# An antibody Fv against the HTH OST-type domain of Tudor domain-containing protein 7

The starting design is an antibody Fv modelled across the helices, strands and loops of the HTH OST-type domain of dog Tudor domain-containing protein 7.

Target: KMDEVQNRIKEILNKHNNGIWISKLPHFYKELYKEELNQGILQQFEHWPHICTVEKPGSGGQDLLLYPAK

Starting design: VH: QVQLVQSGAEVKKPGASVKVSCKASGYTSTWYYMNWMRQAPGQGLEWMGWILPKLDWPKYADKFQGRVTFTLDTSISTAYMELSRLRSDDTAVYYCARSQILGGGALDYWGQGTLVTVSS VL: DVVMTQSPLSLPVTLGQPASISCRSSQSLVDDDGDTYLHWYLQKPGQSPQLLIYKASNRFSGVPDRFSGSGSGTDFTLKISRVEAEDVGVYYCMQSLELPYTFGQGTKLEIK

This is the structural model for those sequences.
Amino acid sequence: KMDEVQNRIKEILNKHNNGIWISKLPHFYKELYKEELNQGILQQFEHWPHICTVEKPGSGGQDLLLYPAK
Amino acid sequence: QVQLVQSGAEVKKPGASVKVSCKASGYTSTWYYMNWMRQAPGQGLEWMGWILPKLDWPKYADKFQGRVTFTLDTSISTAYMELSRLRSDDTAVYYCARSQILGGGALDYWGQGTLVTVSS
Amino acid sequence: DVVMTQSPLSLPVTLGQPASISCRSSQSLVDDDGDTYLHWYLQKPGQSPQLLIYKASNRFSGVPDRFSGSGSGTDFTLKISRVEAEDVGVYYCMQSLELPYTFGQGTKLEIK
């Protein structure tokens, strides 16, 4: 189940090489898989350094950016 | 489960500083913002700012800029709020509460509150 | 700063009857993708606030289904379908679209 979610996040990020806002990740996930993304997913990103990285924006605001791992 | 436990009540004189702690347990705190609010006696809630532990990234409401500092001791899963140059109108219950981006910034779990009394 | 205005400020209700609380913001709380940054909290007597509804209409875990949130733009409503004794306290709306986060003044719900 978590392996499935990990693969889905990887697929989303392959379509958005320039990164996506974390606040919008649930919209992309629901659009592609017709399922709600579990809000606990943020805790998993630390365990997935081979899939993604999280960065703060260069300017103000409160959202975070999700990028494919390099 | 998720639990935020704050330090005990404080009595301070005008001009002093206070440092309130908030110890987190029951979750991995990396990508959860720790927010600080206060509530003066008989009054509503006021947001003071947050800090994101993973990036040591604080934000302060303009009203408190220059007087408040948020810090972390990640080794004991504890956040701190220090408010300096206290005045009588800083008397309030101070709360920590956590949030995350996927919840839209909603404050899902709160500490029990810490009463800070500033009296001359 | 975004100003949040609640009404009524005092709400006496009879047990078992519905209750409705209004929250109005000084600007839209809906972003370009339709996400709404409005949340509701209950502070029971002598307790810390607790989250009830996030992003206008989503019930937080463990919150009874008699609580519901609705609204969009600048006008939001929290409804309790049948008020119970444990619902007594002060209800706050909060916006998180922009910093600083701001709360409404509170609505004190009491059993009459």

Binder residues carry HC (heavy chain) or LC (light chain), and unprefixed residues are the target's. Numbering is sequential along each chain, not by an antibody scheme.

In CDR-H3, HC I101 and HC L102 lie against the target helices around I22, while HC W31 covers L42, V54 and L64. Three CDR-L1 aspartates form salt bridges with K24, and both chains meet the loop residue Q62.

All structures and binding effects here come from computation, not measurement. Each mutant is compared with its parent, the best design so far.

## CDR-H3 and the target helices

HC Q100 hydrogen-bonds to the Q39 backbone, and HC G103 grazes Q39. What follows from HC Q100S with HC G103M?

Prediction: The mutant ranks lower. Methionine rests against Q39, but both HC S100 and HC L102 lose their hydrogen bonds to it. Serine is probably too short to replace glutamine.

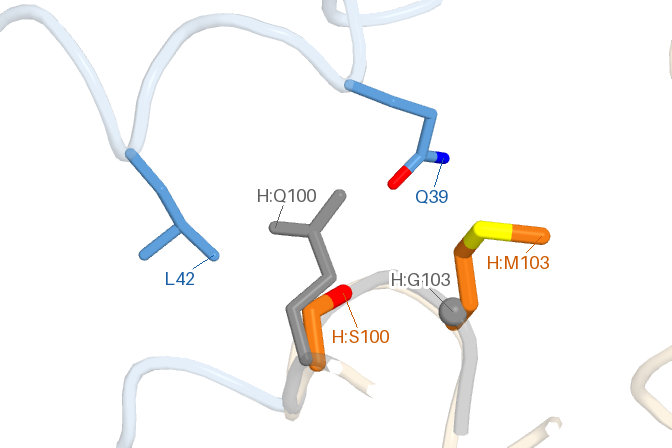
HC Q100S and HC G103M beside Q39 and L42, with old side chains gray, new ones orange and target residues blue. Throughout, dashed lines are the polar contacts of just the one model drawn; the description keeps to bonds found in a majority of the models.

HC L102 nestles among I22, P26, Q39 and L42, and the LC S96 backbone bonds to Q62. How do HC L102F and LC S96T fare?

Prediction: The rank is about unchanged, and the parent stays. Phenylalanine also reaches S23 and I41, while threonine keeps the Q62 bond. Lost hydrogen bonds to Q39 and E46 may offset the extra packing.

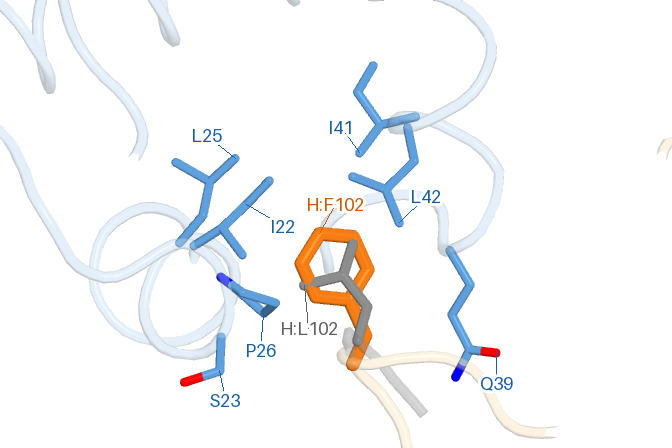
HC L102F among I22, S23, P26, Q39, I41 and L42.

HC I101 contacts I22, S23 and D63, while framework residue LC Y54 brushes Q39. What about HC I101W with LC Y54T?

Prediction: This pair ranks lower. No reliable pose emerges, so contacts cannot explain it, though tryptophan may be too bulky here.

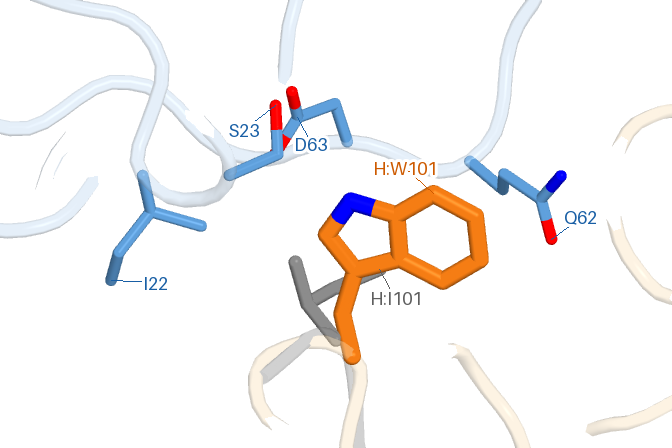
HC I101W with I22, S23, Q62 and D63.

HC G103 only skims Q39, and HC G105 has no stable contact. What do HC G103M and HC G105N do?

Prediction: The mutant ranks higher and becomes the parent. Methionine lies against Q39 and asparagine bonds to Q62, plausibly outweighing a lost HC L102 backbone bond. Since HC G103M also appears in the first mutant, HC Q100S looks the likelier liability there.

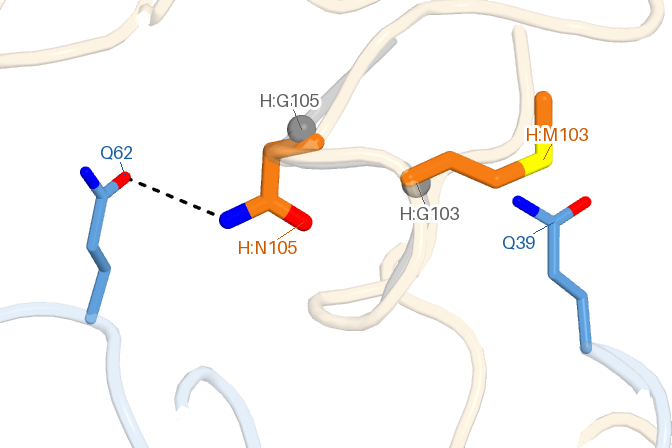
HC G103M and HC G105N with Q39 and Q62.

HC Q100 bonds to Q39 and touches L42, while HC L102 fills its site by I22 and P26. Where do HC Q100S and HC L102Y place the design?

Prediction: It ranks far lower, without a dependable pose to interpret. Shortening the glutamine and bringing a hydroxyl into a largely nonpolar site could both contribute.

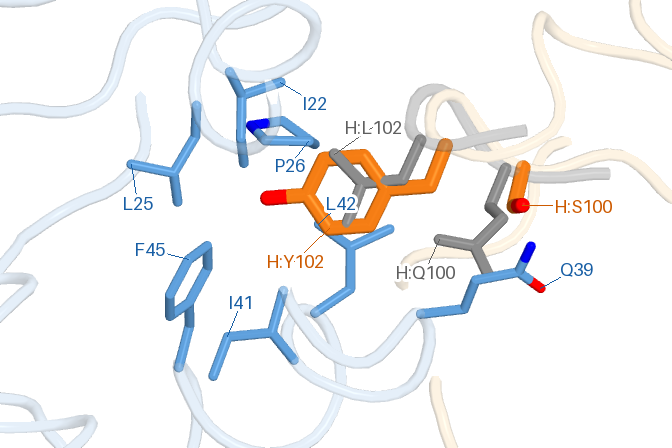
HC L102Y and HC Q100S near I22, P26, Q39, L42 and F45.

## Where both chains meet S23, Q39 and Q62

HC G104 makes no lasting contact, whereas LC Y101 touches and hydrogen-bonds to Q62. What happens with HC G104L and LC Y101I?

Prediction: Together they rank higher, and both carry forward. Leucine settles against S23, while isoleucine makes no steady target contact. Added packing or a less flexible CDR-H3 may repay the lost tyrosine bond, but the mutations are not tested separately.

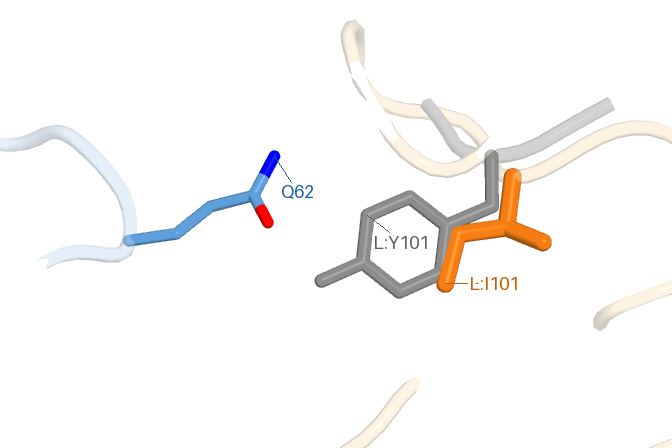
LC Y101I beside Q62.

LC D33 and LC D35 each form a salt bridge with K24. How does LC D33E with LC D35Q compare?

Prediction: It ranks about level with the parent and is not kept. Both bridges disappear, though glutamate still touches K24 and glutamine bonds to the S23 backbone. That bond and the remaining LC D31 bridge may cushion the loss.

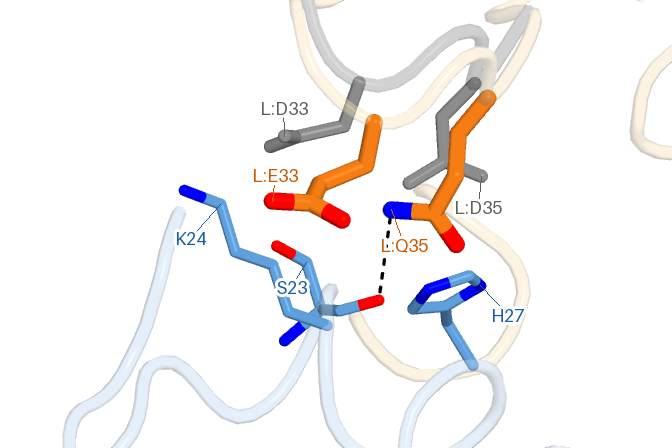
LC D35Q and LC D33E with S23, K24 and H27.

HC Q100 bonds to the Q39 backbone, and HC N105 to Q62. What comes of HC Q100T and HC N105G?

Prediction: The result ranks lower. Both bonds vanish, leaving only glancing contacts with L42 and Q62. Threonine, like serine, probably lacks glutamine's reach.

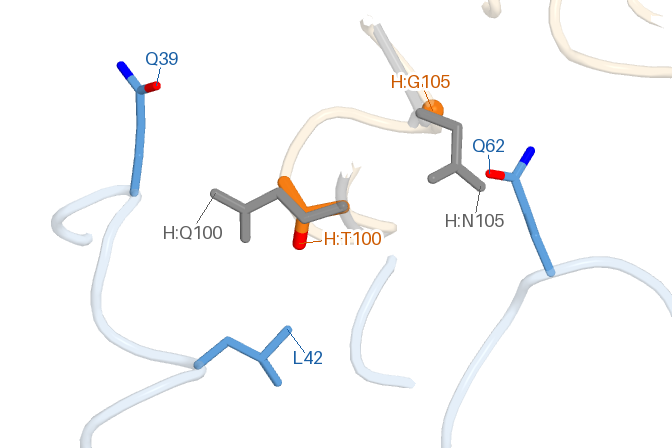
HC Q100T and HC N105G with Q39, L42 and Q62.

HC L102 contacts I22, P26, Q39 and L42, and LC Y54 now touches and bonds to Q39. What if HC L102Q accompanies LC Y54Q?

Prediction: This mutant ranks far lower. HC Q102 keeps I22 and P26 and bonds to the Q39 backbone but gives up L42, while LC Q54 hardly reaches Q39. Burying an amide among nonpolar groups is likely costly, as may be removing the tyrosine.

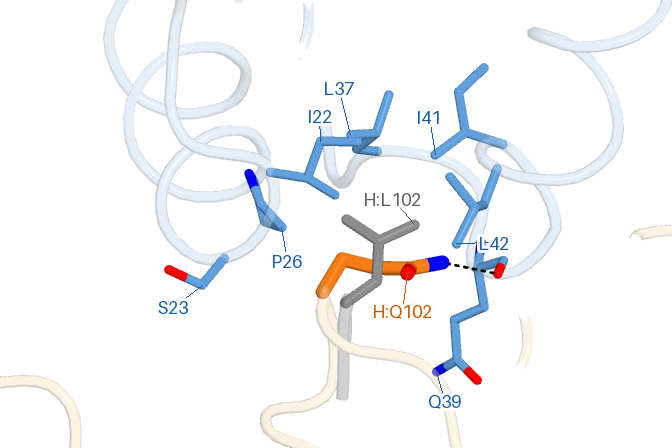
HC L102Q among I22, P26, Q39, I41 and L42.

## Around E46 and the Q62 loop

HC T30 hydrogen-bonds to E46, and HC N105 to Q62. How do HC T30R and HC N105G fare?

Prediction: They rank higher, giving a new parent. Arginine only grazes E46, so a salt bridge does not explain the gain. Glycine bonds to Q62 through its backbone, HC T28 gains a bond to Q43, and HC Y33 and HC W57 add packing on Q62 and S59, respectively. The benefit may come from these distributed adjustments.

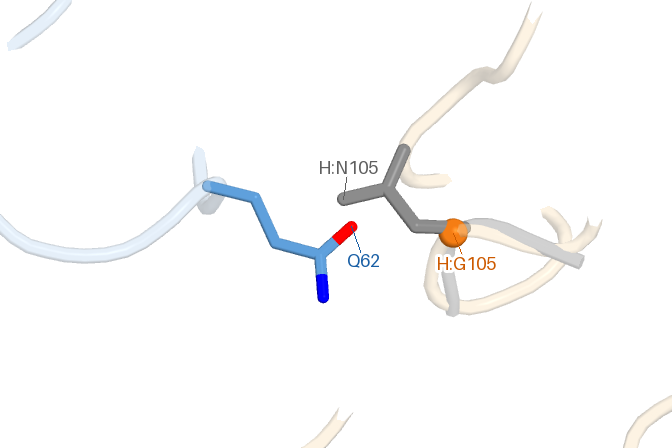
HC N105G beside Q62.

HC K54 lightly touches E46, and the LC S96 backbone bonds to Q62. What follows from HC K54N with LC S96E?

Prediction: The pair ranks far lower. Asparagine has no stable contact, glutamate loses the Q62 bond, and HC W57 leaves G58 and S59. Both mutations make the binder more negative, which may suit a surface bearing E46 and D63 poorly.

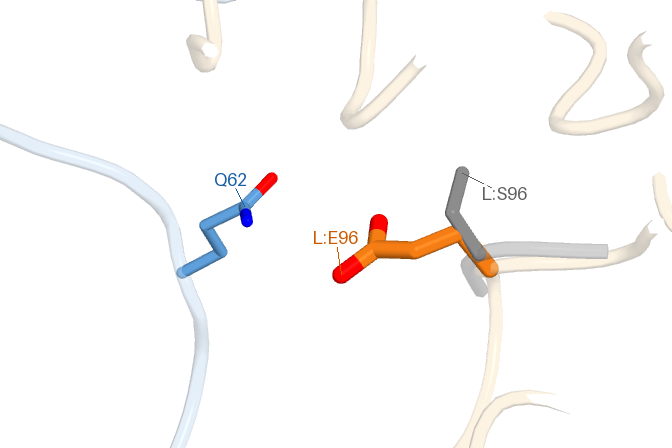
LC S96E beside Q62.

## The helical surface from S23 to E46

HC L104 rests on S23, while LC S96 holds its backbone bond to Q62. What do HC L104G and LC S96T change?

Prediction: The design ranks lower. Glycine abandons S23, and threonine scarcely meets Q62. Because LC S96T appears earlier in a neutral pair, losing leucine is the likelier cause, although threonine keeps its bond in that earlier setting.

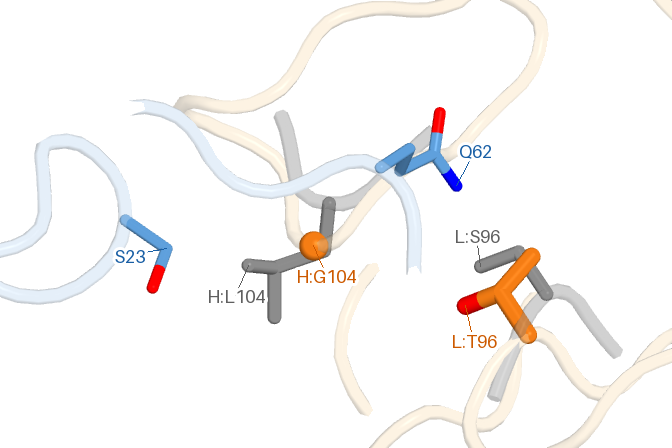
LC S96T and HC L104G with S23 and Q62.

HC R30 brushes E46, and HC L104 contacts S23. What about HC R30T with HC L104G?

Prediction: This double reversion ranks lower. Threonine bonds to E46 again and the glycine backbone bonds to Q62, but the S23 contact and the bonds from HC T28 to Q43 disappear. The new bonds apparently fail to compensate.

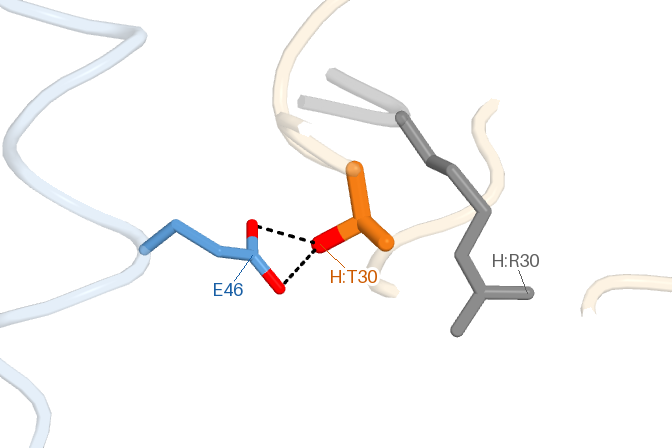
HC R30T beside E46.

HC L102 sits among I22, P26, Q39 and L42, with HC L104 on S23. How does HC L102F with HC L104G compare?

Prediction: It ranks lower than the parent. Phenylalanine adds S23 and I41, but glycine makes no steady contact, the pose shifts, and CDR-H1 loses contacts with Q43. With HC L102F tolerated earlier, suspicion again falls on HC L104G.

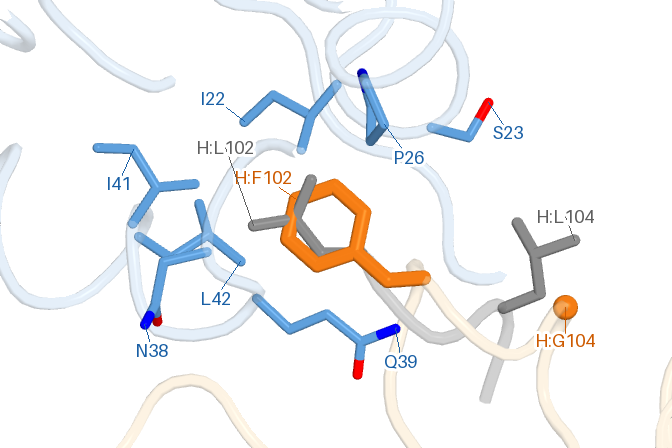
HC L102F and HC L104G with I22, S23, P26, Q39, I41 and L42.

HC S29 lies against Q43, and LC D31 forms a salt bridge with K24. What results from HC S29N and LC D31W?

Prediction: The mutant ranks far lower. Asparagine loses Q43, and tryptophan touches K24 without pairing its charge. Either loss could matter, and a new bridge from HC R30 to E46 does not rescue the design.

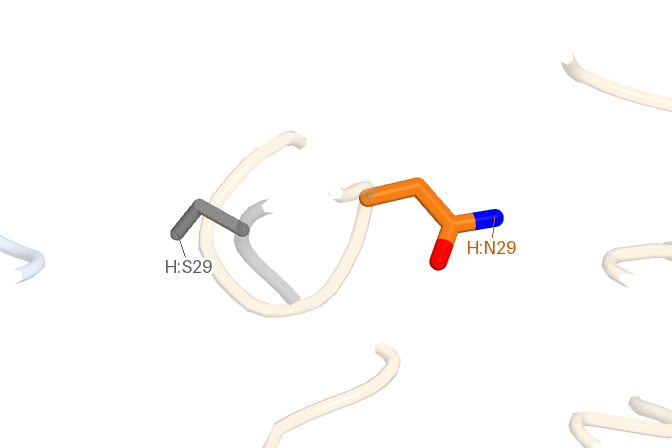
HC S29N, with the old binder overlaid on the new pose and no target residue close enough to draw.

## The whole interface

The best design carries HC T30R, HC G103M, HC G104L and LC Y101I, with HC position 105 back at glycine. It ranks far higher than the start, and its interface is confidently predicted.

Final design: VH: QVQLVQSGAEVKKPGASVKVSCKASGYTSRWYYMNWMRQAPGQGLEWMGWILPKLDWPKYADKFQGRVTFTLDTSISTAYMELSRLRSDDTAVYYCARSQILMLGALDYWGQGTLVTVSS VL: DVVMTQSPLSLPVTLGQPASISCRSSQSLVDDDGDTYLHWYLQKPGQSPQLLIYKASNRFSGVPDRFSGSGSGTDFTLKISRVEAEDVGVYYCMQSLELPITFGQGTKLEIK

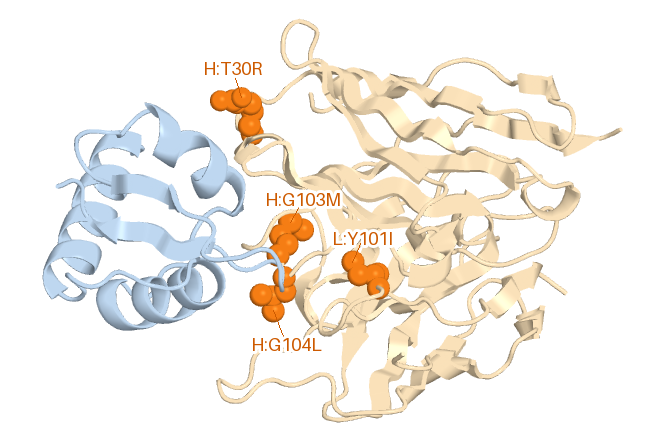
The final complex, with the target pale blue, the binder pale orange and side chains that differ from the start as orange spheres.

Because mutations come in pairs, individual preferences remain inferences. The predictions favor a hydrophobic CDR-H3: HC I101 and HC L102 around I22, HC M103 on Q39 and HC L104 on S23. Flanking these, HC Q100 supplies a long polar side chain that reaches the Q39 backbone, and HC G105 offers its own backbone to Q62.

Around this core, the favored design keeps HC W31 against L42, V54 and L64, aromatic HC Y33 and HC W50 on Q62, LC Y54 on Q39, and negative charge facing K24, perhaps especially LC D31. A small residue suits LC position 96.

The predictions discourage shortening HC Q100, enlarging HC I101, putting polar groups at HC position 102, stripping HC L104 to glycine, or adding negative charge near the Q62 loop.